Side chains at the interface of a nanobody and archaeal UbiE

The surface covered by this binder is a stretch of beta sheet with a helix and several loops alongside, where nonpolar side chains lie among charged and polar ones. It belongs to the archaeal ubiquinone/menaquinone biosynthesis C-methyltransferase UbiE. All structures here are computed, and the outcomes come from predictions about the interface, not from measured affinities.

Target sequence: MGEYIKKGLDKKRYDKAAARYDIFESPMELVFFSKWRKRLFGRIKGEYILDVGIGTGKNIPHYGKGRFIGVDISIKMLEKAKKRAEKLEKKVELIQCDAEALPFKSKVFDAVVSTYVFCSVENPVRGIRELYRILKPGDRVYFLEHMRCESETGGVILDALNPLVRVFGPEINRRTVKNIEEGGFRVVKENWLLTSVFRFIIAEKQKFSGNFTV

Starting nanobody (VHH): EVQLVESGGGLVQPGGSLRLSCAASGFTFQKSVMSWVRQAPGKGLEWVATIHWFGLVEYYVDSVKGRFTISRDNAKKSLYLQMNSLRAEDTAVYYCAREKSSILHPESLTEFDHRGQGTLVTVSS

Predicted starting complex, target first:
């Protein structure tokens, strides 16, 4: 049997993104996010669930019923996620892809989970539009975002103990919500976590586009 | 024992159509990534198309995009390749294969686990 190689990805760029995920969670943050991950996945129903930016698979312990597909641009992150899934005896299908060009048909997922994905992409709205495209109408996307990821662009580390969170947090939040809405979603719930360092956001793809008022 | 049986090949004129079938047994077809590969006379193997087990992800080599469609029926443990607008360069023995990789790479592919005897497609005027 032959081996086929179509195209390589930029390994250096993607390995850098993987390292960012591994650095973020202190022991306190890990315990705190385990509780929120459990709450998030307790809300998810349906047959097909997409975990965008699955990383090393910190969400995997919380997977419930359904068929989970995990995507990440970093093959090294996906290899770690695979090992975690095997150790926990959890099933997940892993696919390497760019969140700005997802290899899925439109309107096929019952839920989408996104953690730390869009702080590293050049065009976060383009990635969010892909989530909108692949999600079934009437269903929801769940964002769990870390403010530290966004602060790395500005050279400032924002965490629970950094007083600058009060200064920069509101504007960073407005940009996140604006991007989600520009991607086509309606934000239905927004929670600030751990003194505003993390955001848990629920957004919905409406069943009808446009205004039916005569 | 893994078995893959290809069928549906034959002689066809340029611009014609054929539908290839592959009957699979001896493994969990419903959870396998499946591919078509081909070998033209005197040449090496060429990857043609891949389909994921849930059928939501399909990949094609550029030379067949828009002309070929891969599909599967998990209940019948069958893989299909609909070939339209056939060209002389599509002449090859076509093989059904199970992809060995545990992580799907849309832009690069790994080794294939198994192939059957193949089915010959000849495109000739």
């Amino acid at each position: 049997m032959g081996e086929y190689i179509k195209k390589g990805l930029d390994k250096k760029r993607y390995d850098k993104a993987a390292a960012r995920y591994d650095i973020f969670e202190s022991p306190m943050e890990l315990v705190f996010f385990s509780k929120w991950r459990k709450r998030l996945f307790g809300r998810i129903k349906g047959e097909y669930i997409l975990d965008v930016g699955i990383g090393t698979g910190k969400n995997i312990p919380h997977y419930g019923k359904g068929r989970f597909i995990g995507v990440d641009i970093s093959i090294k992150m996906l290899e770690k996620a695979k090992k975690r899934a095997e150790k926990l005896e959890k099933k997940v299908e892993l696919i390497q892809c760019d969140a700005e060009a997802l290899p899925f048909k439109s309107k096929v997922f019952d839920a989408v989970v996104s953690t730390y994905v869009f702080c590293s992409v050049e065009n976060p709205v383009r990635g969010i539009r892909e989530l909108y495209r692949i999600l079934k109408p009437g269903d929801r996307v769940y964002f769990l975002e870390h403010m530290r990821c966004e602060s790395e662009t500005g050279g400032v580390i924002l965490d629970a103990l950094n007083p600058l969170v009060r200064v920069f947090g509101p504007e960073i939040n407005r940009r996140t919500v604006k991007n989600i809405e520009e991607g086509g979603f309606r934000v239905v719930k927004e929670n600030w976590l751990l003194t505003s360092v993390f955001r848990f956001i629920i957004a919905e793809k409406q069943k009808f586009s446009g205004n039916f008022t005569v | 024992e893994v078995q893959l049986v290809e069928s549906g090949g034959g002689l066809v004129q340029p611009g014609g159509s054929l539908r290839l079938s592959c009957a699979a047994s001896g493994f969990t077809f419903q959870k396998s990534v499946m591919s078509w590969v081909r070998q033209a006379p005197g040449k090496g193997l060429e990857w043609v198309a891949t389909i994921h087990w849930f059928g939501l992800v399909e990949y094609y080599v550029d030379s067949v995009k828009g002309r070929f469609t891969i599909s599967r029926d998990n209940a019948k443990k069958s893989l299909y390749l609909q070939m339209n607008s056939l060209r002389a360069e599509d002449t090859a023995v076509y093989y059904c294969a199970r992809e060995k990789s545990s992580i799907l790479h849309p832009e690069s592919l790994t080794e294939f686990d198994h192939r059957g005897q193949g089915t010959l497609v000849t495109v000739s005027s």

Numbering runs sequentially along each chain and follows no antibody scheme. Each candidate is made from, and compared with, the best design so far, called the parent sequence. Mutations are always in the binder, whose binding loops are CDR1, CDR2 and CDR3.

We begin with E107->R in CDR3, and the binder ends up binding worse in the prediction. The glutamate only grazes the target's K6 and L9, and the arginine candidate cannot be placed reliably. A positive charge near lysine may be unfavorable, but the contacts cannot establish that.

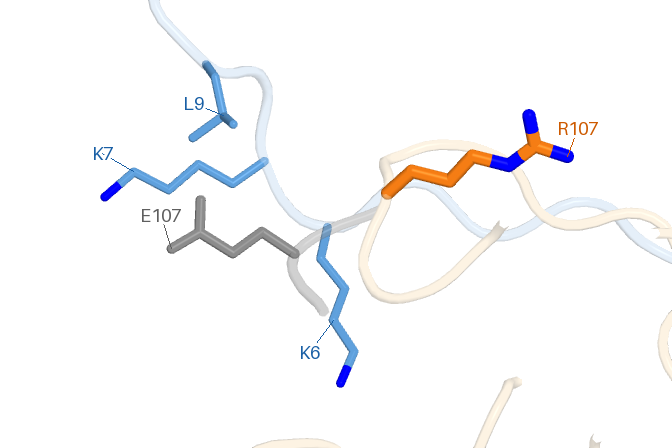
E107->R is overlaid on the earlier pose near target K6, K7 and L9, with the old side chain gray, the new one orange and target residues blue. Dashes in these pictures mark polar contacts in a single prediction; only those that persist from model to model count as bonds in the text.

E107->S yields a binder expected to grip the target less firmly than the parent sequence. Serine removes the negative charge near target K6 without adding a positive one, yet the pose is again uncertain. Repulsion alone therefore seems unable to explain both results. The starting design stays.

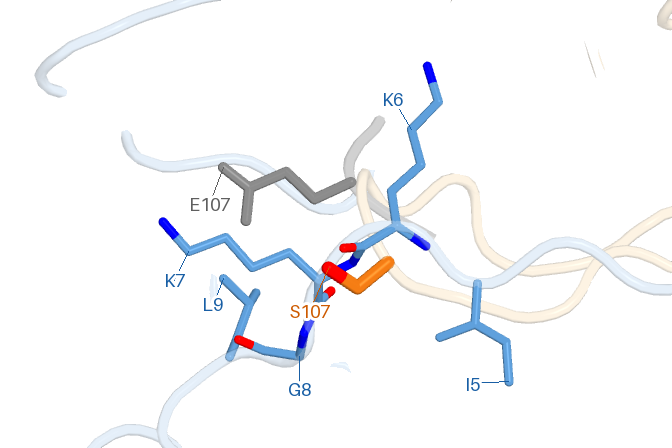
E107->S is overlaid on the earlier pose beside target I5 through L9.

The CDR3 pair H105->S + T110->G is predicted to make the nanobody bind better. Histidine rests against target I75, whereas the small, polar serine lies against target Q96 and hydrogen bonds to it. Threonine brushes target Y4, and glycine has no lasting contact. The binder shifts, so that its Y59 replaces its L109 against Y4. The hydrogen bond is a plausible benefit, though neither mutation is isolated. Both are carried forward.

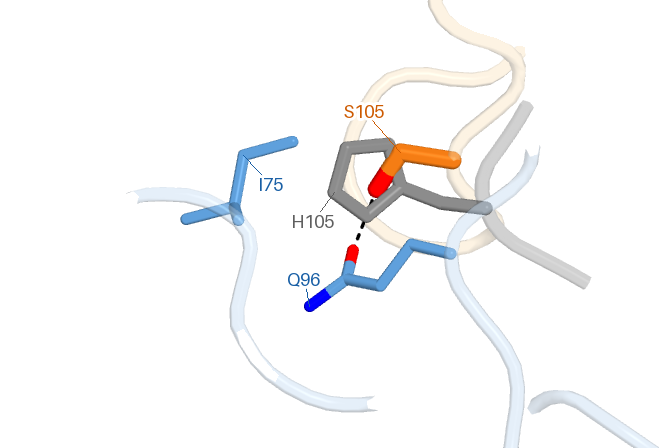
H105->S is shown with target I75 and Q96.

As for W53->E in CDR2, modelled binding ends up better. Tryptophan lies against target R67 and E93 and hydrogen bonds to the latter. Glutamate gives this up and puts a like charge near E93, which hardly explains a gain. However, the binder moves, bringing its L56 onto target I69 while its Y59 leaves target Y4. Removing the bulky ring may let the loop seat better. This becomes the parent sequence.

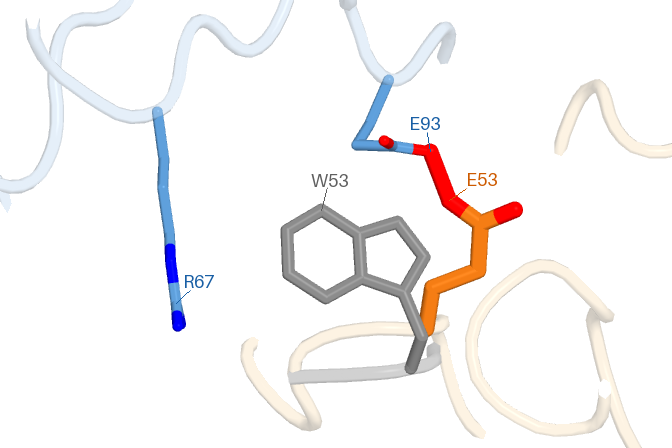
W53->E is shown with target R67 and E93.

E53->F gives a binder computed to hold the target about as firmly as the parent sequence. Phenylalanine leans on target E93 without the charge conflict, and binder Y59 returns to target Y4. Since such different residues fare alike, negative charge is probably not what this position needs. E53 stays.

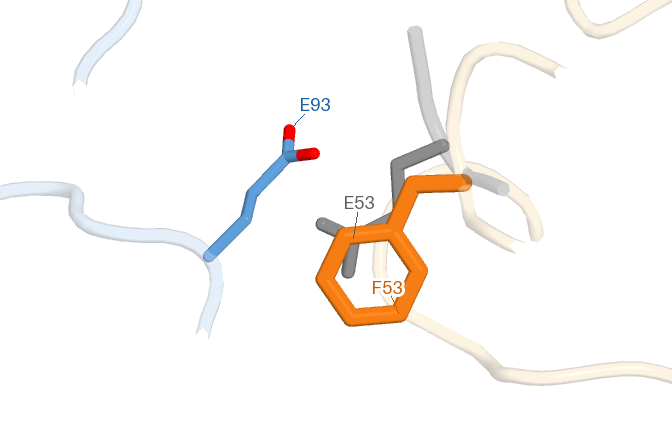
E53->F is shown beside target E93.

In CDR3, P106->L makes predicted binding worse. Proline sits against target Q96, while leucine meets target L9 in a shifted pose that separates binder L56 from target I69. Proline restricts the backbone and may help hold the loop in shape, and the parent sequence keeps it.

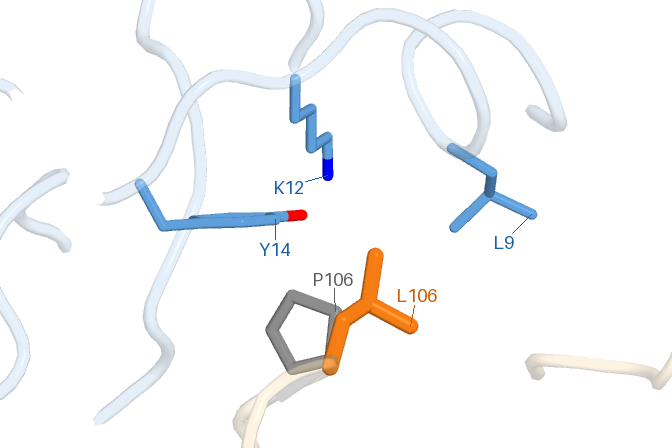
P106->L is shown near target L9, K12 and Y14, with the old binder overlaid on the new pose.

With L104->I, also in CDR3, the nanobody is expected to end up binding worse. Both isomers contact target I95 and form main-chain hydrogen bonds with the backbone of target L94 and Q96, although the pose moves. The contacts do not explain the loss. Perhaps branching next to the backbone fits less comfortably along this strand.

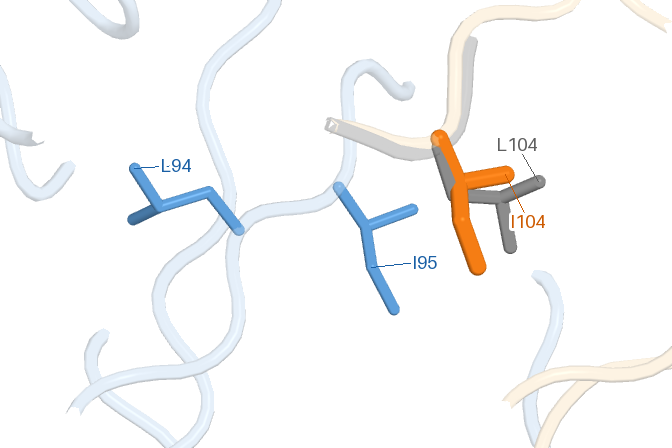
L104->I is shown with target L94 and I95.

Next door, I103->W yields a far weaker predicted grip than that of the parent sequence. Isoleucine nestles between the target's helix, at I75, L78, E79 and K82, and its strand residue L94. With tryptophan, no dependable pose emerges. The likely reason is that this groove accepts a compact aliphatic group but lacks room for an indole ring.

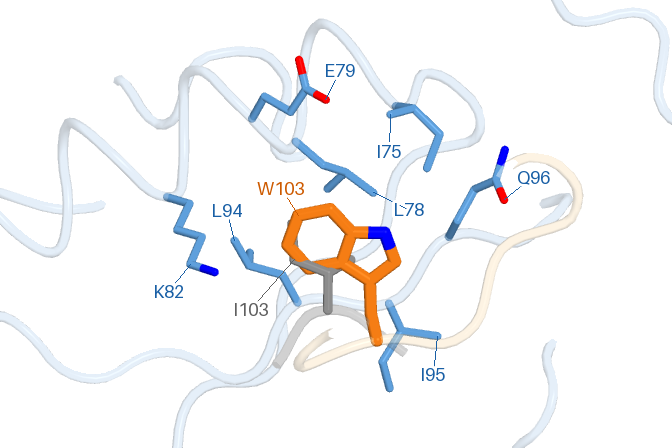
I103->W is shown among target I75, L78, E79, K82 and L94 through Q96.

The CDR2 mutation L56->V weakens computed binding. Leucine spans a nonpolar patch formed by target Y48, I69, F104 and V108, of which the shorter valine reaches only F104. Binder H52 gains a hydrogen bond to target E93, apparently too little to repay the lost packing. Leucine is retained.

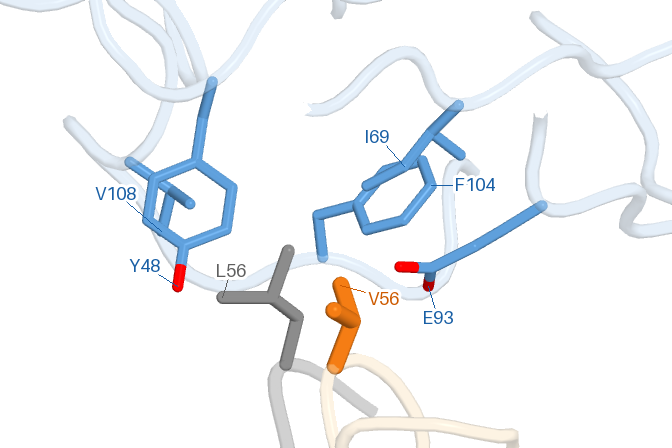
L56->V is shown with target Y48, I69, E93, F104 and V108.

As for L104->I + S105->A, the binder ends up worse in modelled binding. Position 104 keeps its backbone bonds and its contact with target I95. Alanine still touches target Q96 but has no hydroxyl to hydrogen bond with it. Because L104->I is already unfavorable alone, we cannot say what the missing bond costs.

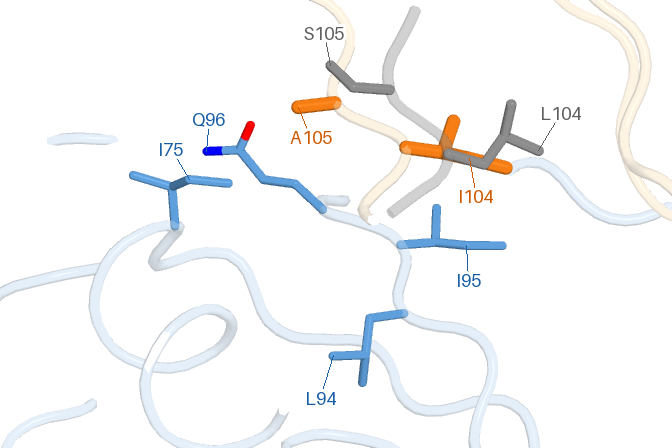
L104->I + S105->A is shown with target I75, L94, I95 and Q96.

P106->D + E107->R produces a binder predicted to hold on far less firmly than the parent sequence. Aspartate only skims target Q96, where proline fits closely, and position 107 moves from target K11 to Y14 and Q96. Elsewhere, binder E99 gains a salt bridge to target K7, binder L109 meets target K6, and binder F112 forms a backbone hydrogen bond with target E3. Added contacts evidently do not guarantee a better design. Losing proline may contribute, but the mutations are tested together, and the pair is dropped.

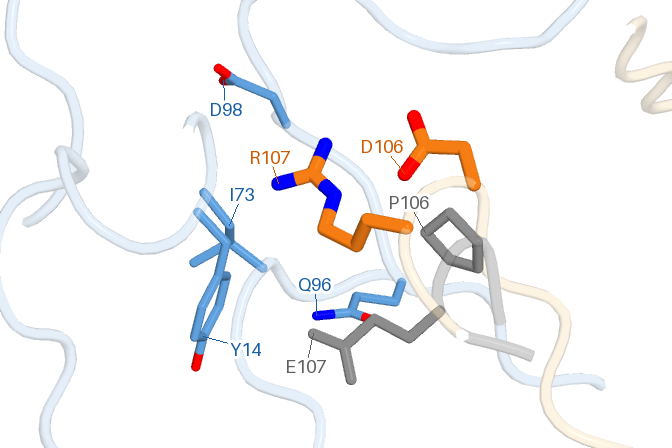
P106->D + E107->R is shown with target Y14, I73, Q96 and D98, with the old binder overlaid on the new pose.

S105->D makes expected binding far worse. Serine fits against target Q96 and hydrogen bonds to it, while the aspartate candidate has no trustworthy placement. One inference is that a carboxylate, which is costly to strip of water, suits this close contact poorly.

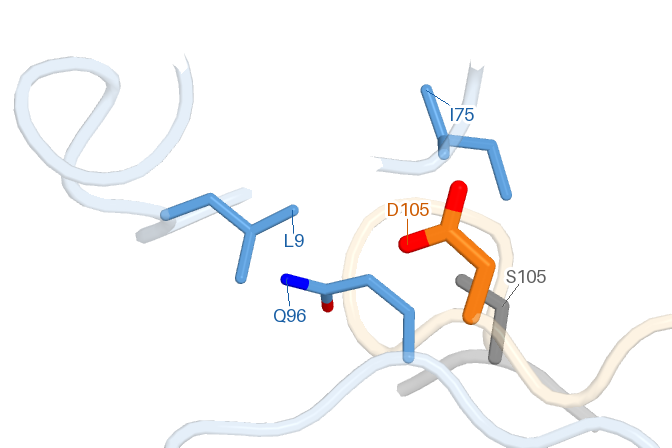
S105->D is shown with target L9, I75 and Q96.

With Q30->D + E107->R, predicted binding ends up better. Position 30, in CDR1, has no persistent target contact before or after. Position 107 trades packing against target K11 for a glancing touch on K7, and binder L56 loses target V108. These contacts do not account for the gain. E107->R alone is unfavorable in the starting design, but the background has since changed, so the credit cannot simply go to D30. Both mutations enter the parent sequence.

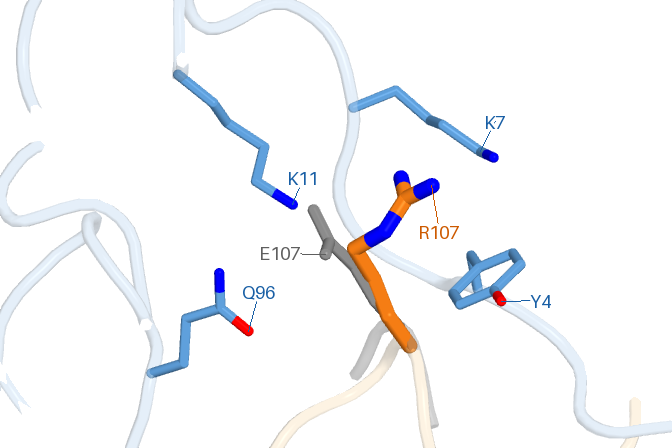
E107->R is shown with target Y4, K7, K11 and Q96.

E53->W yields a binder modelled to grip less firmly than the parent sequence. Tryptophan presses on target E93, which glutamate scarcely reaches, but the pose shifts and binder L56 leaves target I69 and F104 while regaining V108. This agrees with the earlier comparison at position 53 and suggests that the large ring disturbs the seating of nearby residues. E53 remains.

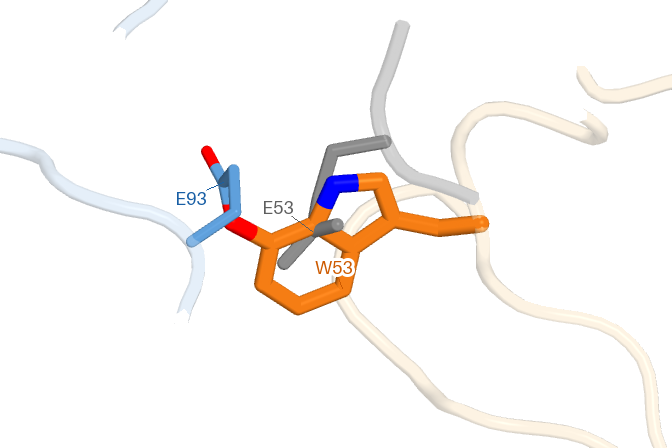
E53->W is shown beside target E93.

The CDR2 mutation H52->G improves computed binding. Histidine lies against target E93 and I95, whereas glycine makes only faint contact with E93. As the binder resettles, backbone hydrogen bonds link its D30 to target K91 and its E53 to target E93, and its F54 meets K91. Binder K31 no longer sits close to that same lysine, though binder L56 loses target F104. Removing the side chain may give the loop room and flexibility to approach the strand. The mutation is carried forward.

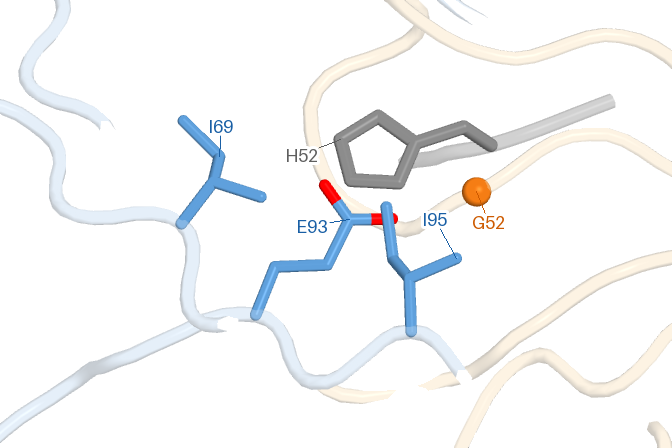
H52->G is shown with target I69, E93 and I95.

As for I103->T + L109->I in CDR3, the binder is predicted to end up binding worse. In a shifted pose, threonine keeps target L78 and L94 but loses I75, E79 and K82. Neither residue at 109 has a stable target contact. A smaller, more polar side chain probably underfills the groove, although an effect of L109->I cannot be excluded.

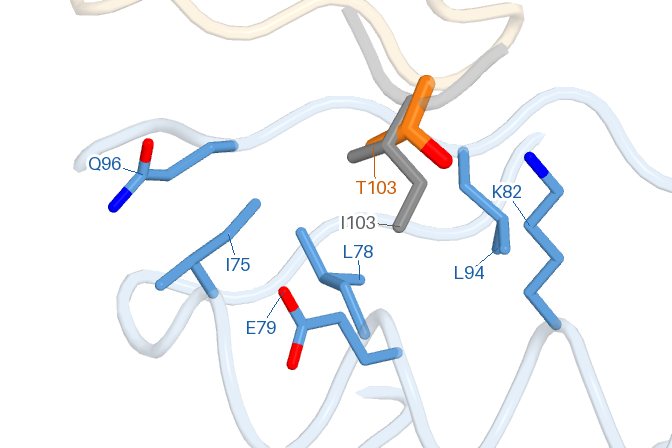
I103->T is shown with target I75, L78, E79, K82, L94 and Q96.

The best design overall carries Q30->D + H52->G + W53->E + H105->S + E107->R + T110->G. Its predicted binding is far better than that of the start, and its interface is modelled with confidence.

Its sequence: EVQLVESGGGLVQPGGSLRLSCAASGFTFDKSVMSWVRQAPGKGLEWVATIGEFGLVEYYVDSVKGRFTISRDNAKKSLYLQMNSLRAEDTAVYYCAREKSSILSPRSLGEFDHRGQGTLVTVSS

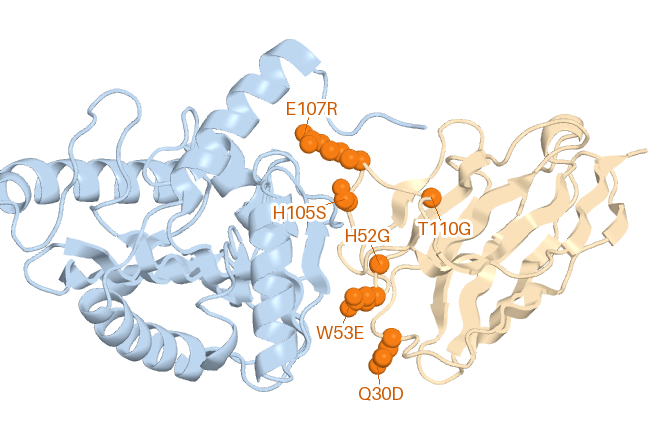
The whole complex is shown with the target pale blue, the binder pale orange and the side chains that differ from the start as orange spheres.

Against this target, the predictions favor a CDR3 that fills the groove between helix and strand and pairs with the strand's backbone. That means isoleucine at 103, with binder S102 hydrogen bonding to target K82, and leucine at 104, covering target I95 while its main chain bonds to L94 and Q96. A small, neutral hydrogen-bonding residue at 105 suits target Q96, and proline is preferred at 106. In the best design, binder P106 and R107 rest on target Y4 and Y14 respectively, though the merit of arginine appears to depend on the surrounding sequence.

In CDR2, the predictions favor glycine at 52 and a backbone close to target E93, followed by nonpolar side chains. Binder F54 covers target R67, I69, K91 and E93, binder L56 reaches target Y48, I69, V108 and F109, and binder V57 meets target I95, P103 and F104. Position 53 accepts glutamate or, where tested, phenylalanine. The changes to avoid are tryptophan at 53 or 103, a shorter side chain at 56, isoleucine at 104, aspartate at 105 and the loss of proline at 106.